# An antibody Fv against a helix-turn-helix regulator

The starting design was an antibody Fv, made of a heavy-chain variable domain (HC) and a light-chain variable domain (LC), set against a helix-turn-helix transcriptional regulator from Hyphomicrobiales. All structures and binding outcomes described here were computed, not measured.

Target sequence: MPANDNRARLMSVNDVVREIGLSRAELFKRRAAGTFPAAVPLGDRRIAFIRTEVDAWIDARIAARDLRSAA

Starting design: VH: EVQLVQSGAEVKKPGSSVKVSCKASGGTSSSLDVSWVRQAPGQGLEWMGVISTSKDYINYAQKFQGRVTITADESTSTAYMELSSLRSEDTAVYYCARLYSSITLIVYWGQGTLVTVSS VL: NFMLTQPHSVSESPGKTVTISCTRSSGSIGYLGVQWYQQRPGSAPTTVIYENDERFSGVPDRFSGSIDSSSNSASLTISGLKTEDEADYYCQSLDLSTYYAVFGGGTKLTVL

Modelled complex:
Amino acid sequence: MPANDNRARLMSVNDVVREIGLSRAELFKRRAAGTFPAAVPLGDRRIAFIRTEVDAWIDARIAARDLRSAA
Amino acid sequence: EVQLVQSGAEVKKPGSSVKVSCKASGGTSSSLDVSWVRQAPGQGLEWMGVISTSKDYINYAQKFQGRVTITADESTSTAYMELSSLRSEDTAVYYCARLYSSITLIVYWGQGTLVTVSS
Amino acid sequence: NFMLTQPHSVSESPGKTVTISCTRSSGSIGYLGVQWYQQRPGSAPTTVIYENDERFSGVPDRFSGSIDSSSNSASLTISGLKTEDEADYYCQSLDLSTYYAVFGGGTKLTVL
């Protein structure tokens, strides 16, 4: 388990925009392309994202950038 | 350039153990992040487990839990995989594969180590 | 806890184009990146594509990767096929819940 992590397990669309800096438009573009974590439906057309999946997505972006730079 | 060099082929009896080494050279990181993958004759790739020294993390595929031990020695840049209680179906080529970062990206492969288990 | 499904074999003539599919059973196909490996007979796997569509260093540009979210699949496309492309090809993605590297079953490419 992550040590000392008090953040909510789920992220709203607004949480993603605020915390990771994607615009809403970019978020939905990536969802349509299958290159962002799958949404968790919350009912009434509301969705969320699992924080650990979003964190892993960020790490994957960093790894790919670093590999491109090493080449 | 990252290179992974594995120990040589081994012939083992059922019930014994084998320990395969994987020495990494090149690259810029002091951490050692390695997955182990095996391939039985004529079969596909089967993931066995991972070690990350930077995250102090080890995990094993459930199939090998209790029989596999993966270790690393950062001072020699060498990872090890030990498989115990060998059976004939453990005959395979064993690969180490280095992760490019601490989480996901398998990009560098060792040359493979053939382990033959025969009575 | 997902599977990656590939066709067992594909074949095509030199100079033509082939596409190898890789379908993920659950969760999004491309968000942690799909890798493609080439394995020639008797050799270790080598990386061809990483992160869905990035070519690894030294890989010819006739190799390309793509994602189709509607079918939840990845594809490796090889144009201008050469006899040297005859190999087994594996897709791979990470299972975040276990950190397992999940491999597809492999596809044998025959160049006729």
């Amino acid at each position: 388990m992550p040590a000392n992590d008090n953040r909510a397990r789920l992220m709203s669309v607004n949480d993603v925009v605020r915390e990771i800096g994607l615009s809403r438009a970019e978020l939905f573009k990536r969802r349509a392309a299958g290159t962002f974590p799958a949404a968790v439906p919350l009912g009434d057309r509301r969705i969320a994202f699992i924080r650990t999946e979003v964190d892993a997505w960020i790490d994957a972006r960093i790894a790919a950038r670093d590999l491109r730079s090493a080449a | 350039e990252v290179q992974l060099v594995q120990s040589g082929a081994e012939v083992k009896k059922p019930g014994s153990s084998v320990k395969v080494s994987c020495k990494a050279s090149g690259g810029t990181s002091s951490s050692l992040d390695v997955s182990w993958v095996r391939q039985a004759p004529g079969q596909g790739l089967e993931w066995m487990g991972v070690i990350s020294t930077s995250k102090d993390y080890i995990n094993y595929a459930q199939k090998f839990q209790g029989r596999v031990t993966i270790t690393a020695d950062e001072s020699t840049s060498t990872a090890y995989m030990e498989l115990s209680s060998l059976r004939s179906e453990d005959t395979a080529v064993y690969y180490c594969a280095r992760l490019y970062s601490s989480i996901t990206l398998i990009v560098y492969w060792g040359q493979g180590t053939l382990v033959t288990v025969s009575s | 806890n997902f599977m990656l499904t590939q066709p067992h074999s594909v074949s095509e003539s030199p100079g033509k184009t082939v596409t190898i599919s890789c379908t993920r059973s659950s969760g999004s196909i491309g968000y942690l990146g799909v890798q493609w490996y080439q394995q020639r007979p008797g050799s270790a796997p080598t990386t061809v594509i990483y992160e869905n569509d990035e070519r690894f260093s030294g890989v010819p540009d006739r190799f390309s990767g793509s994602i189709d979210s509607s079918s939840n699949s990845a594809s490796l496309t090889i144009s201008g096929l050469k006899t040297e492309d005859e190999a087994d090809y594996y897709c791979q993605s990470l299972d975040l819940s276990t950190y397992y590297a999940v491999f597809g079953g492999g596809t044998k490419l025959t160049v006729l």

Residues are numbered sequentially along each chain, not by an antibody scheme. Binder residues carry the label HC or LC, and unlabelled residues belong to the target.

The Fv lay along the target's long C-terminal helix. Near the helix end, HC Tyr100, HC Leu105 and HC Val107 of CDR-H3 joined LC Tyr50 and LC Phe56 around target Leu67. Beside this hydrophobic cluster, LC Glu51 formed a salt bridge with Arg61, and LC Glu54 formed one with Arg68. CDR-L1 reached both the earlier turns of the helix and the target loop running from Gly34 to Pro37.

Each candidate was made from the running best and compared with it, beginning with this design.

## Where CDR-L1 and CDR-H3 met the target

The replacement LC Leu32→Pro was predicted to diminish binding. The leucine had rested against target Ala56, and with proline the complex could not be modelled with confidence. Proline restricts the backbone and lacks an amide hydrogen, so it may have distorted CDR-L1.

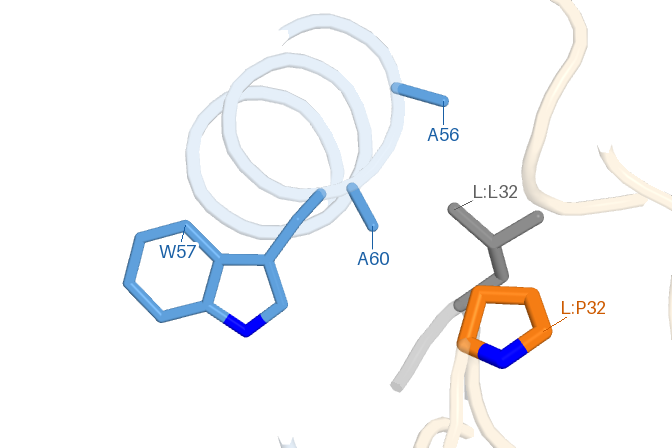
LC Leu32→Pro, with the old side chain in gray, the new one in orange, and target Ala56, Trp57 and Ala60 in blue. The close-ups each come from a single predicted structure, whose polar contacts are dashed; the description keeps to bonds found in a majority of the models.

HC Leu105→Glu ranked lower than the starting design. Leucine had covered Ala63 and Leu67 on the nonpolar face of the helix, while the glutamate candidate had no reliable placement. A likely cause was the cost of burying a carboxylate against side chains that could not replace its water.

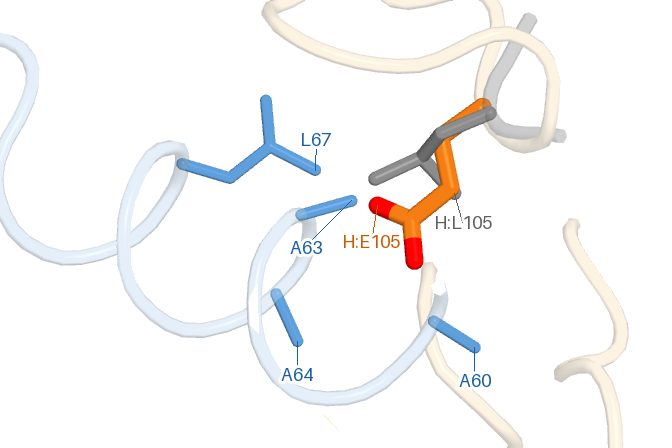
HC Leu105→Glu beside target Ala60, Ala63, Ala64 and Leu67.

With LC Gly30→Leu, the modelled interaction got weaker. The glycine had shared a main-chain hydrogen bond with target Gly34, which required the two backbones to come close. The new binding geometry was uncertain, but a bulky side chain could have obstructed that approach.

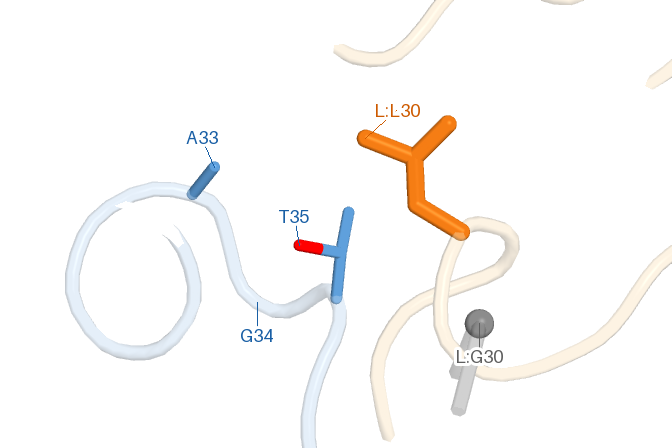
LC Gly30→Leu with target Ala33, Gly34 and Thr35.

HC Ser101→Trp was expected to reduce affinity. Serine had only grazed Ala63. Although a larger residue can sometimes fill out such a marginal contact, tryptophan gave no dependable complex, perhaps because its indole did not fit between CDR-H3 and the helix.

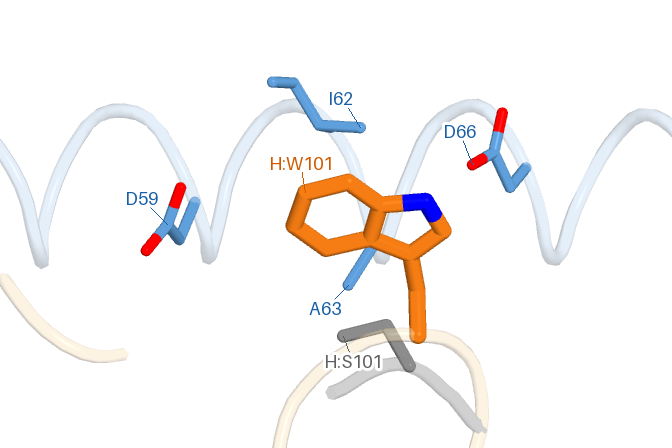
HC Ser101→Trp near target Asp59, Ile62, Ala63 and Asp66.

The candidate carrying HC Tyr100→Lys ranked lower. Tyrosine had lain across Asp66, Leu67 and Ala70. Lysine might in principle have paired with Asp66, but no trustworthy arrangement emerged, suggesting that the broad ring was worth more here than a complementary charge.

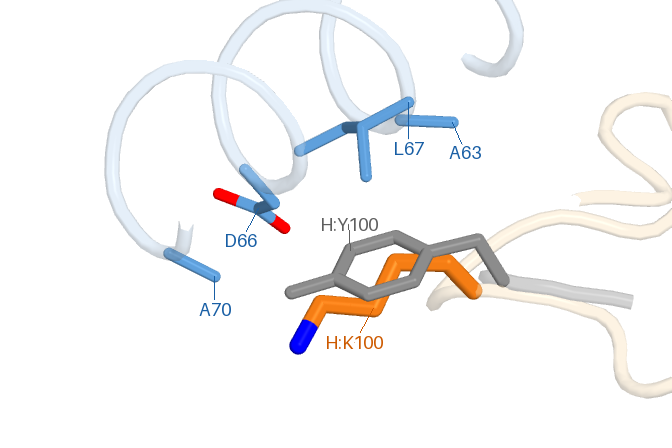
HC Tyr100→Lys with target Ala63, Asp66, Leu67 and Ala70.

LC Gly30→Ile weakened the modelled interaction. As with leucine, the docking became uncertain, and the backbone bond to Gly34 could no longer be confirmed. Together, the two replacements suggested that this position needed either glycine's small size or its conformational freedom.

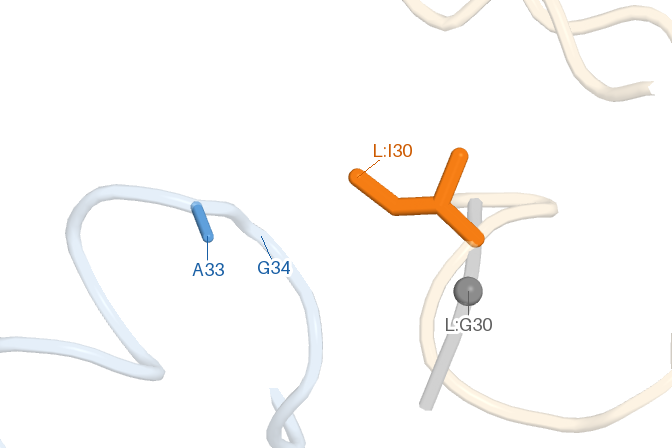
LC Gly30→Ile next to target Ala33 and Gly34.

## The cluster around target Leu67

LC Tyr50→Asn was predicted to diminish binding sharply. This framework tyrosine had pressed against Ala64 and Leu67, and without it the Fv found no convincing position on the target. Short, polar asparagine probably could not cover the same hydrophobic surface. A residue outside the CDRs could thus be an important part of the interface.

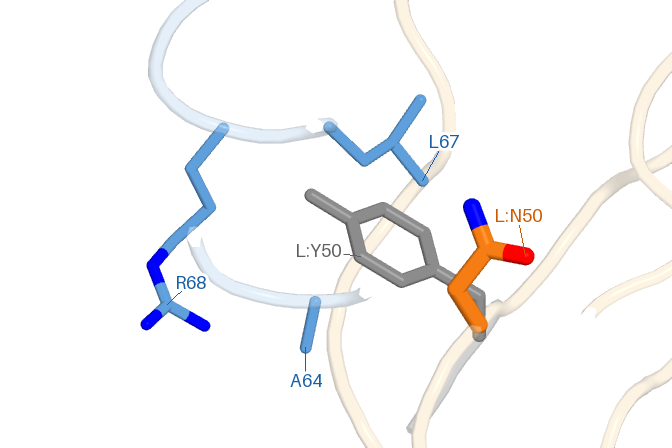
LC Tyr50→Asn facing target Ala64, Leu67 and Arg68.

For HC Tyr100→Arg, the expectation was reduced affinity. The tyrosine's contacts with Asp66, Leu67 and Ala70 gave way to a model too uncertain to interpret. Arginine has a flat guanidinium group, yet it apparently shared lysine's inability to stand in for the aromatic ring. The starting design remained the running best.

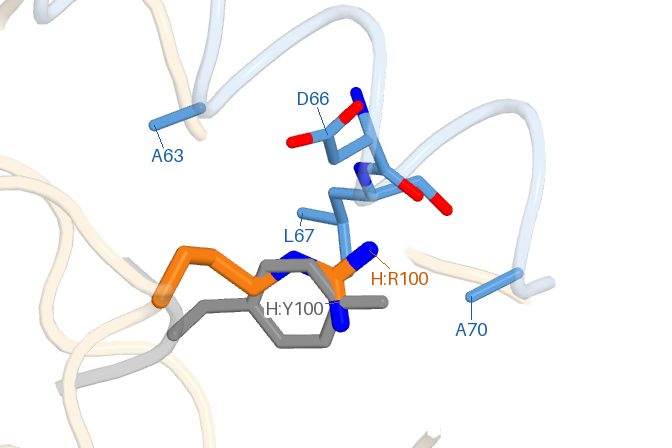
HC Tyr100→Arg alongside target Ala63, Asp66, Leu67 and Ala70.

## The target's Gly34 loop and N-terminus

LC Tyr31→Val was predicted to boost binding, and this candidate became the running best. Tyrosine had spanned loop and helix, touching Thr35, Phe36, Pro37, Glu53 and Trp57, while its backbone hydrogen-bonded to Gly34 and Arg61. Valine kept only the Gly34 bond and the contacts with Phe36 and Pro37.

Its neighbours changed too. LC Ser28 now touched Gly34 and hydrogen-bonded to its backbone, LC Leu32 moved from Ala56 to Trp57, and LC Leu96 lost contact with Ala56. The compact valine may have let CDR-L1 settle better as a whole, which would explain why a residue with a smaller footprint was preferred.

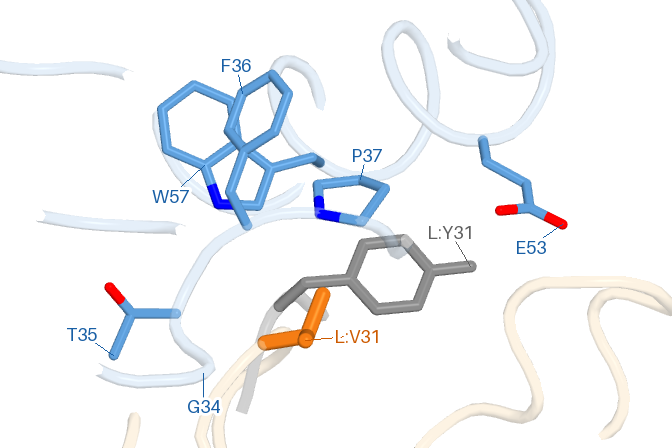
LC Tyr31→Val among target Gly34, Thr35, Phe36, Pro37, Glu53 and Trp57.

HC Tyr57→Trp left predicted binding about the same and was not kept. In CDR-H2, the tyrosine had brushed target Met1, whereas tryptophan lay against Pro2. Chain ends are often mobile, so a contact gained there may have been worth little.

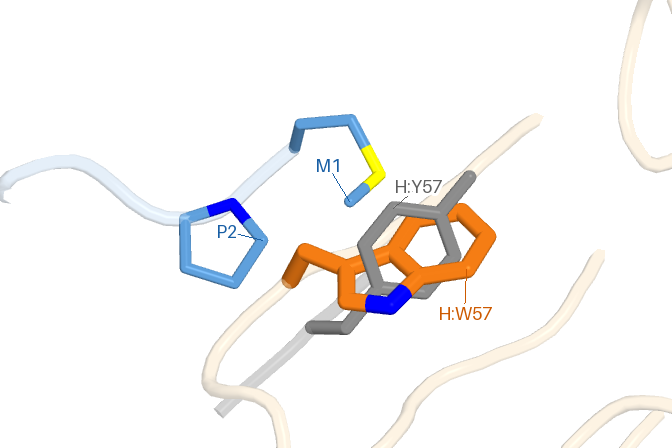
HC Tyr57→Trp by target Met1 and Pro2.

## Along the helix and back to the loop

HC Tyr100→Arg, now made in the design containing LC Val31, ranked lower than the running best. This time the contacts could be read: tyrosine had touched Asp66 and Leu67, but arginine retained only Leu67 and formed no salt bridge with Asp66. Elsewhere, HC Ser101 picked up Asp66, LC Leu32 regained Ala56, and the backbone of LC Val31 bonded to Arg61.

Those gains came with the loss of hydrogen bonds from LC Val31 to Gly34 and from LC Tyr99 to Thr52. A replacement at one end of the interface thus appeared to shift the seating of the other, and the tyrosine stayed.

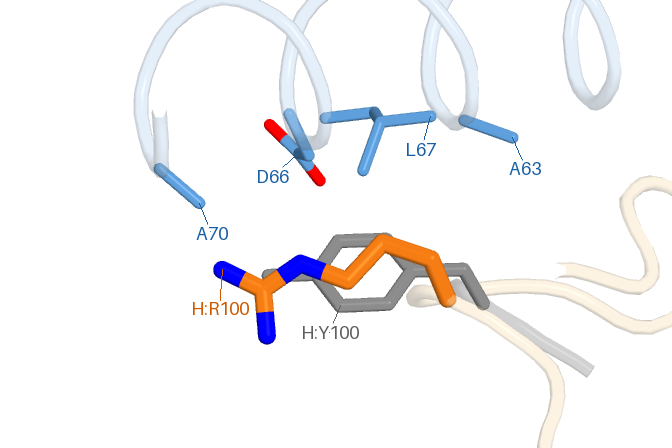
HC Tyr100→Arg shown with target Ala63, Asp66, Leu67 and Ala70.

With LC Leu32→Met, the modelled interaction got stronger, and the replacement was carried forward alongside LC Val31. Both leucine and methionine contacted Trp57, while the backbone of LC Val31 exchanged its hydrogen bond to Gly34 for one to Trp57. Methionine is unbranched and flexible, and its sulfur interacts well with aromatic rings. It may therefore have fitted the indole more closely, without the backbone restriction that proline imposed.

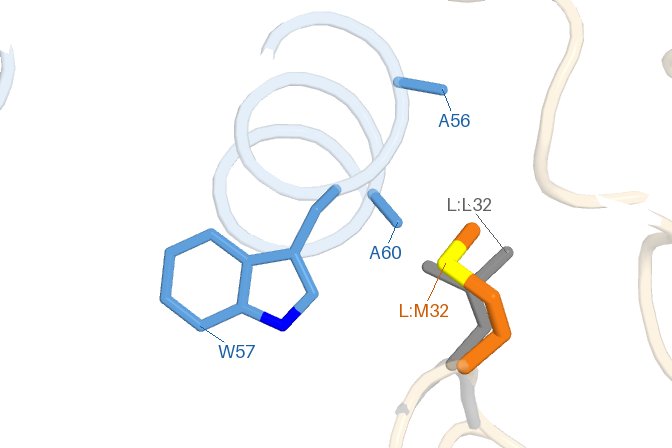
LC Leu32→Met near target Ala56, Trp57 and Ala60.

LC Tyr99→Asn ranked about level with the running best and was not adopted. The CDR-L3 tyrosine had hydrogen-bonded to the backbone of Thr52 and leaned on Ala56, which asparagine scarcely reached. Meanwhile LC Val31 recovered its bond to Gly34, and LC Tyr50 gained one to the backbone of Arg68. These gains may have offset the local loss.

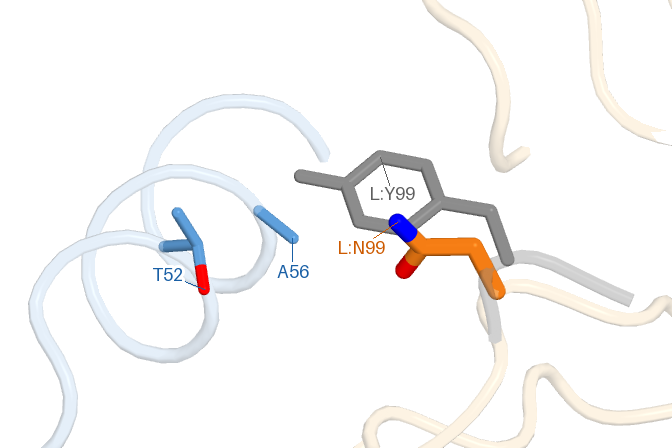
LC Tyr99→Asn with target Thr52 and Ala56.

LC Val31→Trp was expected to reduce affinity greatly. Valine had sat against Thr35, Phe36 and Pro37, with a backbone hydrogen bond to Trp57. Tryptophan instead covered Phe36, Pro37 and Ala38 and bonded to the backbones of Gly34 and Phe36, while LC Tyr50 lost a contact with Arg68.

The new contacts looked reasonable and did not by themselves explain so large a drop. Since valine had also outranked tyrosine, a large aromatic residue here probably interfered with how the rest of the light chain met the helix. Valine was retained.

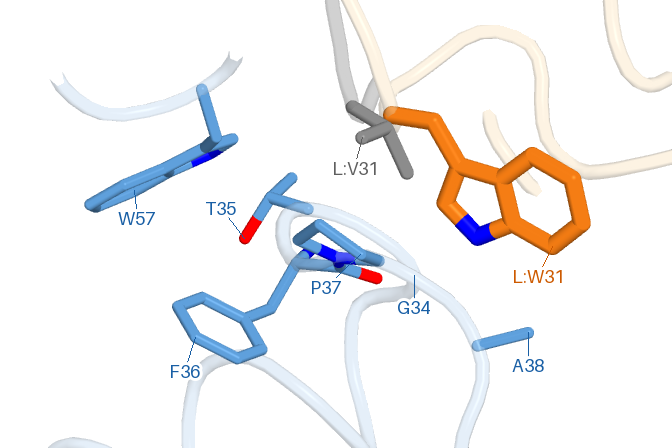
LC Val31→Trp amid target Gly34, Thr35, Phe36, Pro37, Ala38 and Trp57.

## The CDR-L2 side of the interface

LC Asn52→Ser ranked higher and joined LC Val31 and LC Met32 in the running best. Neither asparagine nor serine made a persistent contact with the target. However, HC Thr104 gained a contact with Ala56, and the main-chain bond between LC Val31 and Gly34 returned. The effect was presumably indirect, and the contacts did not reveal its mechanism.

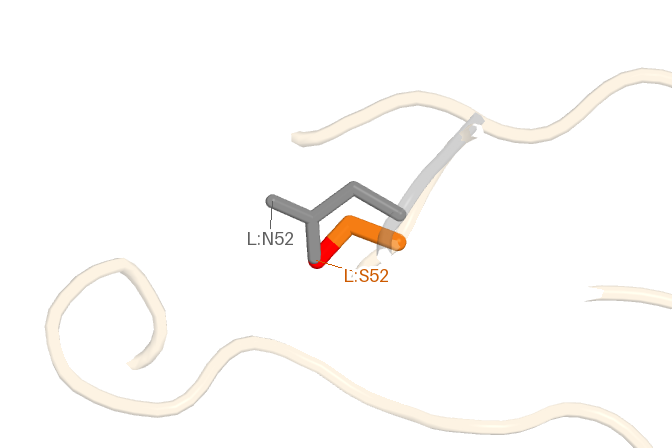
LC Asn52→Ser, with no target residue near enough to be drawn.

After LC Glu51→Trp, expected affinity was essentially unchanged, so the glutamate stayed. It had formed a salt bridge with Arg61 and touched Ala64. Tryptophan gave up the charge pair but spread over Ala60, Arg61 and Ala64, and HC Leu105 also reached Ala64. Added nonpolar contact seemed to compensate for the salt bridge.

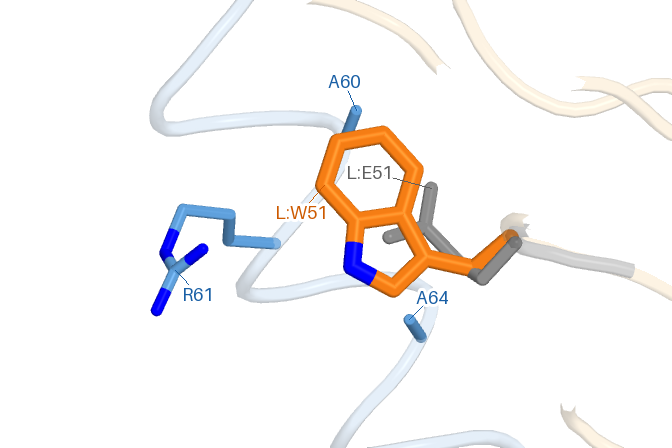
LC Glu51→Trp opposite target Ala60, Arg61 and Ala64.

## The interface as a whole

The best design overall combined LC Tyr31→Val, LC Leu32→Met and LC Asn52→Ser with an unchanged heavy chain. It ranked far higher than the start, and its interface was predicted with confidence.

Final design: VH: EVQLVQSGAEVKKPGSSVKVSCKASGGTSSSLDVSWVRQAPGQGLEWMGVISTSKDYINYAQKFQGRVTITADESTSTAYMELSSLRSEDTAVYYCARLYSSITLIVYWGQGTLVTVSS VL: NFMLTQPHSVSESPGKTVTISCTRSSGSIGVMGVQWYQQRPGSAPTTVIYESDERFSGVPDRFSGSIDSSSNSASLTISGLKTEDEADYYCQSLDLSTYYAVFGGGTKLTVL

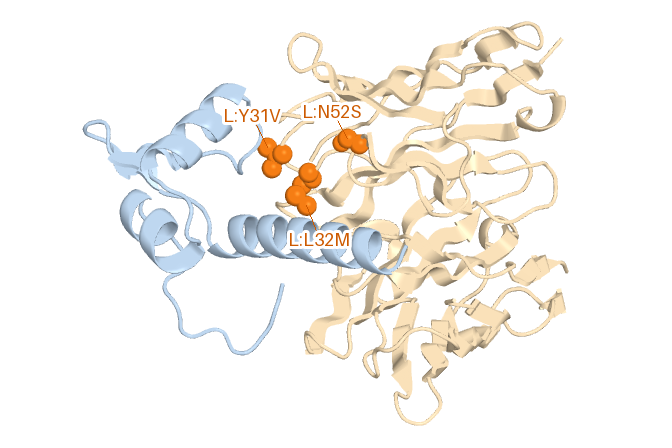
The whole final complex, with the target in pale blue, the binder in pale orange, and side chains that differ from the start as orange spheres.

Against this target, the predictions favored aromatic and aliphatic cover for the helix face bearing Ala63, Ala64 and Leu67. LC Tyr50, HC Tyr100 and HC Leu105 each outranked the replacements tried, while HC Val107 and LC Phe56 completed the cluster but were never varied. Salt bridges flanked it, from HC Lys55 to Asp59, LC Glu51 to Arg61 and LC Glu54 to Arg68. Only the Arg61 bridge was tested, and tryptophan packing served about as well. HC 57 and LC 99 likewise tolerated their replacements without benefit.

Around the Gly34 loop and Trp57, the predictions favored glycine at LC 30, compact valine at LC 31 and flexible, hydrophobic methionine at LC 32. Away from direct contact, they preferred serine to asparagine at LC 52. They disfavored bulky side chains at LC 30 and HC 101, large aromatics at LC 31, proline at LC 32, positive charge at HC 100, negative charge at HC 105, and a short polar residue in place of the ring at LC 50.